A tryptophan lies among tyrosines and leucines on the helical face of a DUF2379 domain-containing protein from Corallococcus, the site addressed here by a 116-residue nanobody. All structures and binding effects are computed estimates that await experimental confirmation.

Target: MVEDLEGDWHQLRTLDTRVQQGGTMALDEPLRALLRRAGPSLAMTDSEVEAGLRTPEAAMALLHEMRQRVTEGSRRLGDALHRMYRLRDQGDLDGARQQLRDVLAVEVVPYYRELAEGQLADLD

Starting nanobody: EVKLVESGGGLVQPGGSLRLSCAASGSKSSFFLPGWYRQTPGKQRDLVADILFGGSERYGDSVKGRFTISRDNTKNTVYLQMNSLKPEDTAVYYCYGFTLRSKSYWGQGTQVTVSS

This is the structural model for those sequences.
């Protein structure tokens, strides 16, 4: 499961980077399959994914939104973990817990939420 | 039980290079968000570099352009290539990562000293 997510998420990043650098991307069956497969892992409904698959322009926008959820969620979680460790080392356990609660207040990606919840429980 | 073992630290002159390695032993589990922190005397640990989900690399401002993080999943090992080293890079360098079920692990640390 986690390795499958990393594979799909890596493809999203690679493709979006190519498009953002001016490359072109055909809305072919491999791309459609990737977006359909990755959508649930990034908290997108089937309806949102299918709307993005109607035109190449919509698919490129969907790809970019998915890539942003992967990257920004990862940055948000990583930053929160670093702040949490610093606060814990200082003896401020309430502050450390709050860093993870702040992630959970805004994060929609299921896997990132699971990691934050696990870390919060580990502080107890 | 998972152990993270750092190696490659040492004494180097300003402008020199070192390559740190962090090998995971005692578990077949993959590490997620693998990275390196450093700690200078009297200060808190600071992020040096990590690998985000999806493969993006992130660097602290003071090391960007000079340090490169990489991983070899077949060896379950993370590397930090440190070039153009400066005296302010002197610190204990710790690797870390997360395993499935959101456990975090830290290495023992390896000393890097940059001095003329």
């Amino acid at each position: 499961m986690v390795e499958d997510l990393e594979g799909d998420w890596h493809q999203l990043r690679t493709l979006d980077t190519r498009v953002q650098q001016g490359g072109t991307m055909a809305l072919d069956e491999p791309l459609r399959a990737l977006l359909r497969r990755a959508g649930p892992s990034l908290a997108m409904t089937d309806s949102e994914v299918e709307a993005g698959l109607r035109t190449p322009e919509a698919a490129m926008a969907l790809l970019h939104e998915m890539r942003q959820r992967v990257t920004e969620g990862s940055r948000r979680l990583g930053d929160a973990l670093h702040r949490m460790y610093r606060l814990r080392d200082q003896g401020d356990l309430d502050g450390a817990r709050q860093q993870l609660r702040d992630v959970l207040a805004v994060e929609v990606v299921p896997y990132y939420r699971e990691l934050a919840e696990g870390q919060l429980a580990d502080l107890d | 039980e998972v152990k993270l073992v750092e190696s490659g630290g040492g004494l180097v002159q300003p402008g020199g290079s070192l390559r740190l390695s962090c090998a995971a032993s005692g578990s077949k589990s993959s590490f997620f968000l693998p990275g390196w922190y450093r700690q200078t005397p009297g200060k808190q640990r600071d992020l040096v570099a990590d690998i985000l989900f999806g493969g993006s690399e992130r660097y602290g401002d003071s090391v960007k352009g000079r340090f490169t993080i990489s991983r070899d999943n077949t060896k379950n090992t993370v590397y930090l290539q440190m070039n153009s080293l400066k005296p302010e890079d002197t610190a204990v360098y710790y690797c870390y990562g997360f395993t499935l079920r959101s456990k975090s692990y830290w290495g023992q640390g390896t000393q890097v000293t940059v001095s003329s």

Numbering is sequential along each chain rather than by an antibody scheme. Initially, the binder's Phe53 in CDR2 packs against that tryptophan, Trp9, and the target's Glu6, Ser74, Tyr111, Tyr112 and Leu115. The binder's framework and CDR3 cover the target's His82 and Tyr85. Each mutant is built from, and compared with, the incumbent, the best design so far.

## Mutant 1: S30G+L33R

Computationally, S30G+L33R binds far less well than the incumbent. In CDR1, Ser30 originally grazes the target's Glu3, and Leu33 its Ser74, Leu77 and Leu81. The mutant yields no reliable pose. A charge beside those leucines may be costly, as may glycine's flexibility, but the changes cannot be separated.

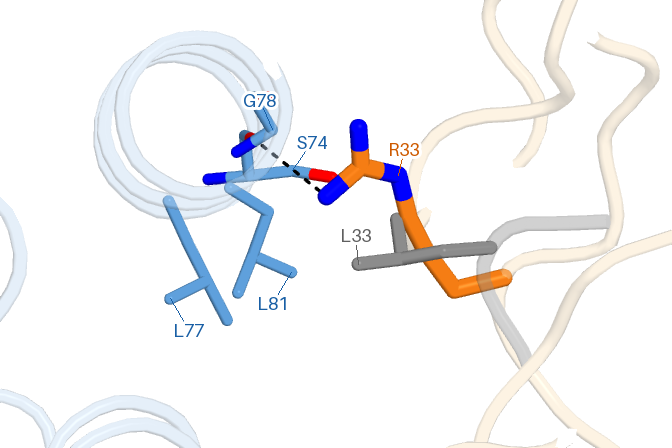
L33R near target Ser74, Leu77 and Leu81, with the old side chain gray, the new one orange and target residues blue. In every panel, a dashed line is a polar contact in that particular model; the discussion ignores those that don't recur across predictions.

## Mutant 2: L52N+S56E

L52N+S56E is predicted to bind worse. In CDR2, Asn52 packs on the target's Ser74 as leucine did. Glu56, replacing a marginally engaged serine, forms a salt bridge with target Arg67, hydrogen-bonds to Thr71 and packs on Arg13. However, the binder's Phe53 loses Ser74 and Tyr112 while picking up Leu5, which may outweigh the new polar contacts.

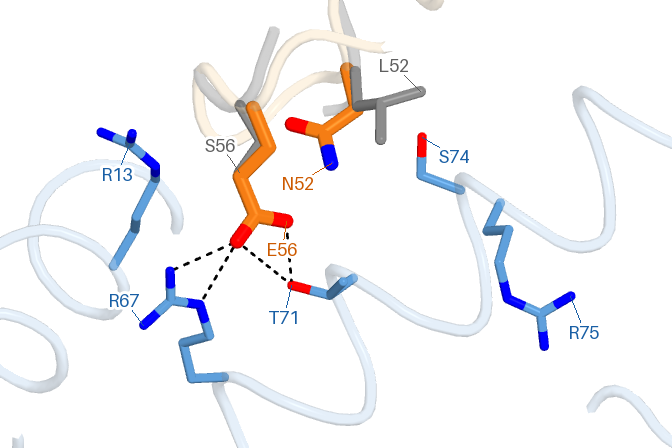
L52N+S56E near target Arg13, Arg67, Thr71 and Ser74.

## Mutant 3: R58N

R58N is predicted to weaken binding greatly. Arg58 in CDR2 forms a salt bridge with the target's Asp79, despite the like charge of target Arg75 nearby. With the shorter, neutral asparagine, no dependable pose emerges, suggesting that the bridge helps hold the binder in place.

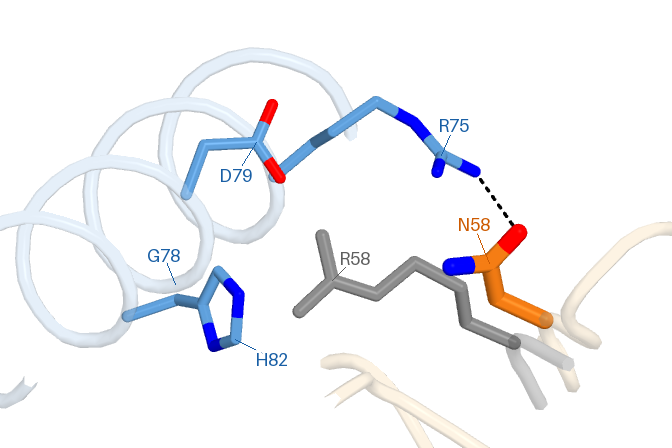
R58N near target Arg75 and Asp79.

## Mutant 4: L100K

L100K improves predicted binding and becomes the incumbent. Leu100 in CDR3 only brushes the target's Val2, and lysine only brushes its Tyr111. These contacts do not explain the gain, although a charged side chain may suit a largely exposed position better than a hydrophobic one.

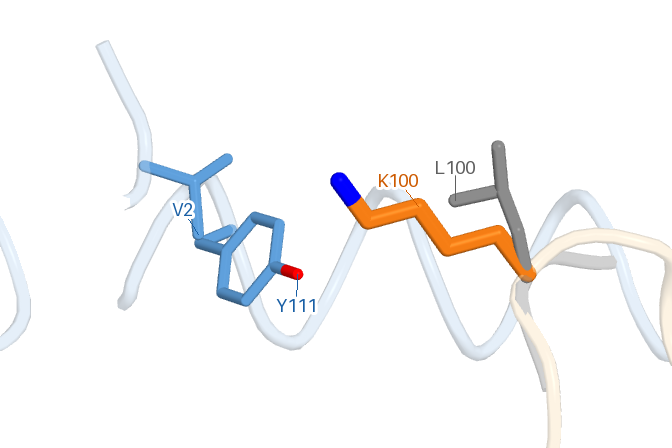
L100K near target Val2 and Tyr111, with the old binder laid onto the new pose.

## Mutant 5: K103P+S104R

K103P+S104R raises computed affinity and is carried forward alongside L100K. Pro103 gives up lysine's backbone hydrogen bond to the target's Tyr85. Arg104 keeps serine's packing and backbone bond there, and its longer side chain adds a hydrogen bond to target His82. The binder's Arg101 now packs on target Asp122, and its Ser102 bonds to Tyr85 through the side chain instead of the backbone. Arginine's reach and proline's rigidity may both contribute.

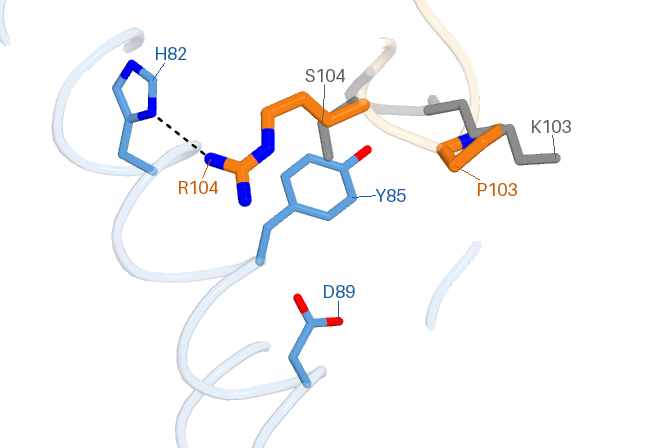
K103P+S104R near target His82, Tyr85 and Asp89.

## Mutant 6: L52I

In the models, L52I compares very unfavorably with the new incumbent. Leu52 packs on the target's Ser74 and Arg75, whereas isoleucine meets Ser74 and Leu77. The binder's Phe53 loses packing on target Ser74, Tyr112 and Leu115 and instead touches Val2 and Leu5. Branching nearer the backbone appears to unseat the neighboring ring.

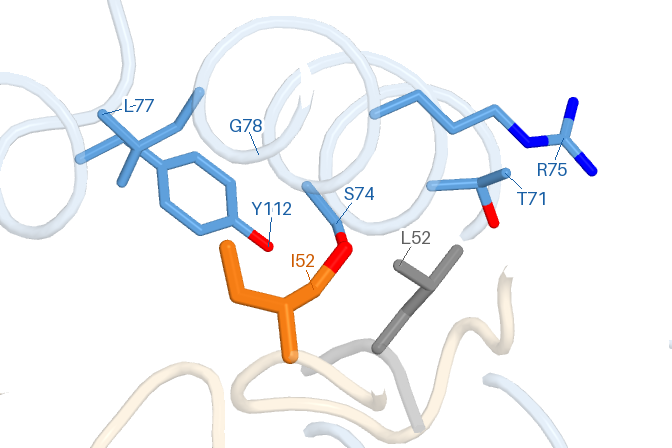
L52I near target Ser74, Arg75, Leu77 and Tyr112.

## Mutant 7: L52I+F53V

The L52I+F53V mutant is expected to bind much worse. Ile52 again trades the target's Arg75 for Leu77, while Val53 retains only Glu6 of phenylalanine's partners. The pose shifts, and the binder's Phe98 leaves target His82. A smaller neighbor does not rescue isoleucine, probably because valine cannot fill the ring's place.

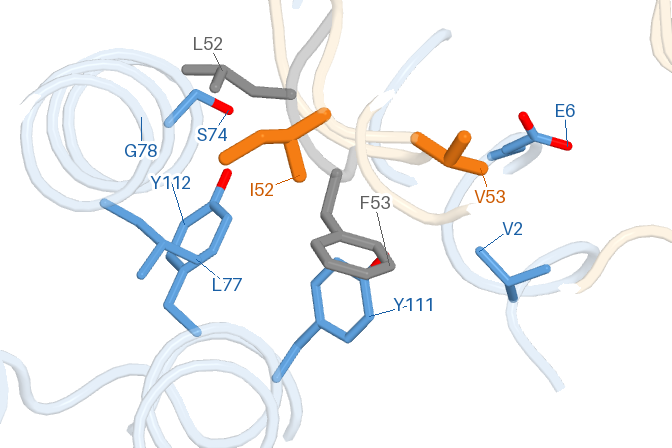
L52I+F53V near target Glu6, Ser74 and Leu77, with the old binder laid onto the new pose.

## Mutant 8: L52I+S56P

L52I+S56P is predicted to weaken binding. Ile52 packs on the target's Ser74 and Leu77, and Pro56 skims Ser74 instead of serine's Arg13, Arg67 and Thr71. In a shifted pose, the binder's Leu47 and Asp50 engage target His82, but its Phe53 loses Ser74 and Tyr112, again suggesting a displaced ring.

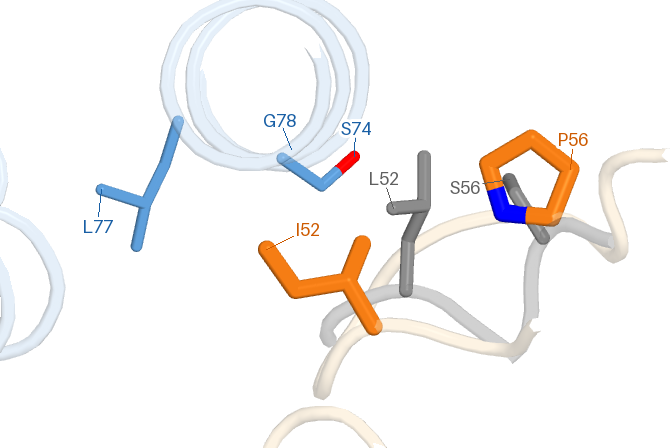
L52I+S56P near target Ser74, Leu77 and Gly78, with the old binder laid onto the new pose.

## Mutant 9: F53V

F53V alone is a large loss for predicted binding. Valine keeps the backbone hydrogen bond to the target's Ser74 and packs on Trp9 and Tyr112, but no longer on Glu6, Ser74, Tyr111 or Leu115. The binder's Arg101 also loses its salt bridge to target Asp122. Hydrophobicity without the ring's breadth seems insufficient.

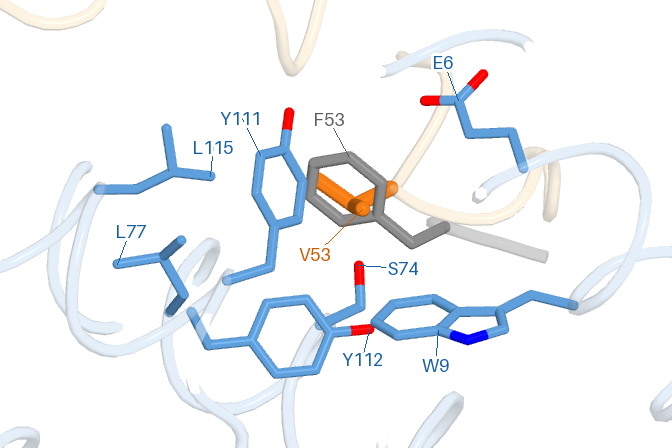
F53V near target Trp9, Tyr111, Tyr112 and Leu115.

## Mutant 10: F98I

F98I sharply lowers computed affinity. Phe98 in CDR3 packs on the target's Leu81, His82 and Tyr85, and isoleucine misses His82. Although the binder's Leu33 picks up that histidine, its Phe53 loses packing on target Ser74 and Leu115. A flat ring probably spans this patch better than a branched chain.

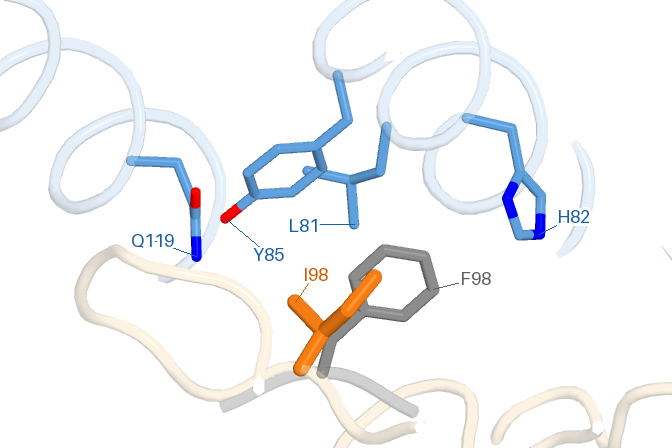
F98I near target Leu81, His82 and Tyr85.

## Mutant 11: F53E+G55S

Computationally, F53E+G55S binds far more weakly. Glu53 retains much of phenylalanine's packing but loses the target's Leu115 and places a negative charge near its Glu6. Ser55, like glycine, makes only glancing contact around target His10 and Arg13. Repulsion and charge burial are plausible causes, though the serine's share is unknown.

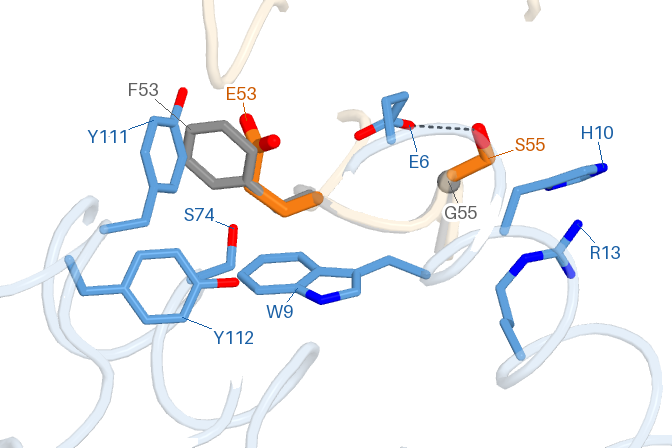
F53E+G55S near target Glu6, Trp9, His10 and Arg13.

## Mutant 12: S56P

S56P alone is predicted to bind much worse. Neither serine nor proline does more than graze the target near Thr71, yet the pose shifts. The binder's Leu52 leaves target Arg75, and its Phe32 leaves Leu81 and Leu115. Proline may distort CDR2. The contacts do not explain why L52I+S56P fares less poorly than either change alone.

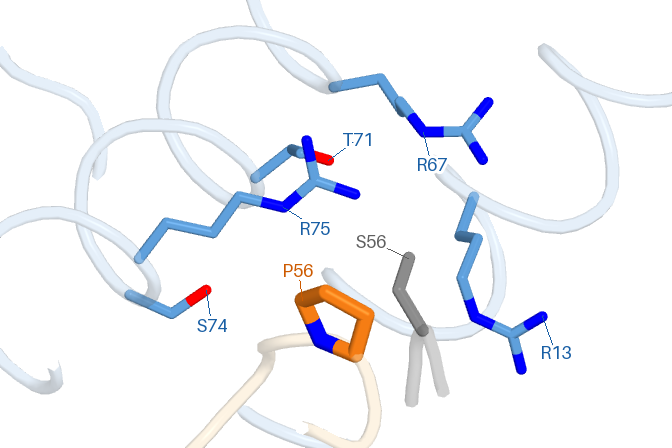
S56P near target Arg13, Arg67, Thr71 and Ser74.

## Mutant 13: L52P+R58S

L52P+R58S is predicted to weaken binding severely. Pro52 loses leucine's packing, scarcely reaching the target's Ser74, and Ser58 makes no lasting contact, forfeiting the Asp79 salt bridge. The binder's Phe53 also loses packing on target Ser74, Tyr112 and Leu115. Either change could account for the decline.

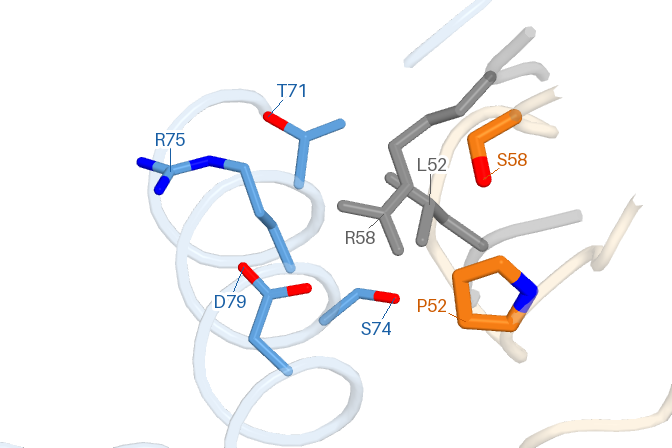
L52P+R58S near target Ser74, Arg75 and Asp79.

## Mutant 14: F53W

F53W proves a major setback for predicted binding. Tryptophan keeps most of phenylalanine's contacts, exchanges the target's Glu6 for Leu77 and adds a hydrogen bond to Tyr111. However, the binder's Phe32 loses target Leu81 and Leu115, and its Leu52 loses Arg75. The larger ring may fit only at its neighbors' expense.

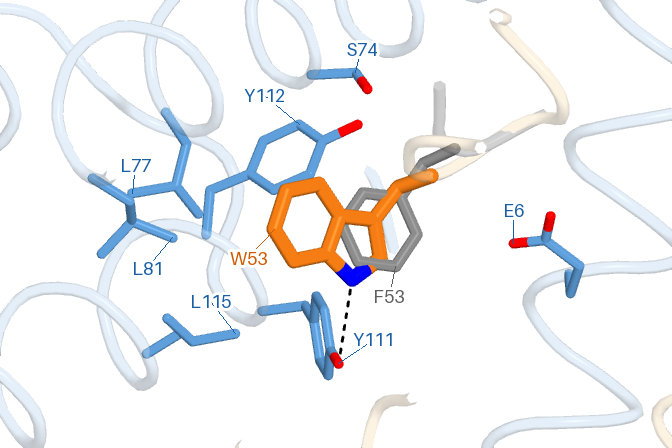
F53W near target Leu77, Leu81, Tyr111 and Leu115.

## Mutant 15: F53N+S102D

F53N+S102D greatly lowers computed affinity. Asn53 keeps the target's Trp9, Ser74 and Tyr112 but loses Glu6, Tyr111 and Leu115. Asp102 gives up serine's hydrogen bonds to target Tyr85 and Asp122, and the pose shifts. Reduced packing and an acid placed near Asp122 may both contribute.

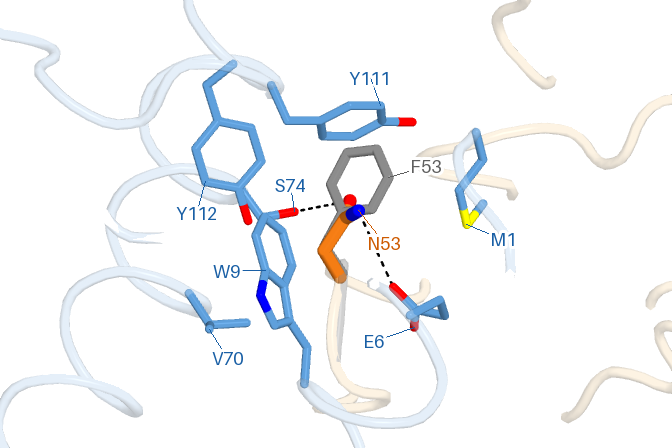
F53N near target Glu6, Trp9, Tyr111 and Tyr112.

## Mutant 16: Y96P+F98T

Computationally, Y96P+F98T binds less well than the incumbent. Pro96 abandons tyrosine's packing on the target's His82, and Thr98 trades phenylalanine's packing for light contact with Tyr85 and Gln119. The binder's Tyr37 also loses its hydrogen bond to His82. Removing these rings plausibly weakens the patch, although the contacts do not explain why F98I costs more.

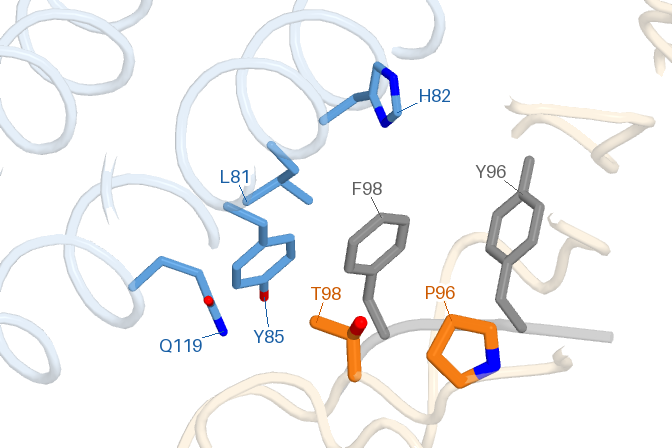
Y96P+F98T near target Leu81, His82, Tyr85 and Gln119.

## The resulting design

The best design carries L100K+K103P+S104R and is predicted to bind far better than the starting nanobody, with a confidently modelled interface.

Final nanobody: EVKLVESGGGLVQPGGSLRLSCAASGSKSSFFLPGWYRQTPGKQRDLVADILFGGSERYGDSVKGRFTISRDNTKNTVYLQMNSLKPEDTAVYYCYGFTKRSPRYWGQGTQVTVSS

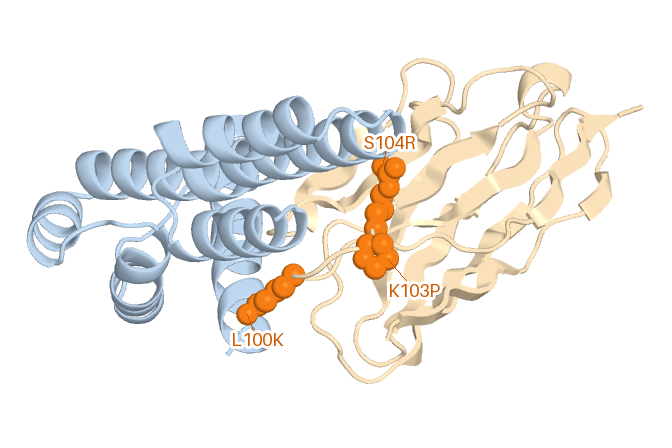
The final complex, with the target pale blue, the binder pale orange and side chains that differ from the start as orange spheres.

The predictions favor phenylalanine at binder position 53, against the target's Trp9, Tyr111, Tyr112 and Leu115. Every mutant with a smaller, polar, charged or larger residue there fares much worse. The ring appears to depend on leucine at 52, while the binder's Gly54 makes backbone bonds to target Glu6 and Arg13 and its Arg58 pairs with Asp79. Around the target's Leu81, His82 and Tyr85, the models favor an aromatic cover from binder Phe98, supported by Phe32, Tyr37 and Tyr96.

The predicted gains lie in CDR3, where basic and hydrogen-bonding side chains suit the target's polar edge. In the final model, binder Lys100 forms a salt bridge with target Glu114, Arg101 another with Asp122, Ser102 bonds to Tyr85, and Arg104, introduced together with Pro103, reaches His82. The predictions disfavor isoleucine at 52 or 98, proline at 56, removal of Arg58, and new contacts gained at the cost of unseating Phe53.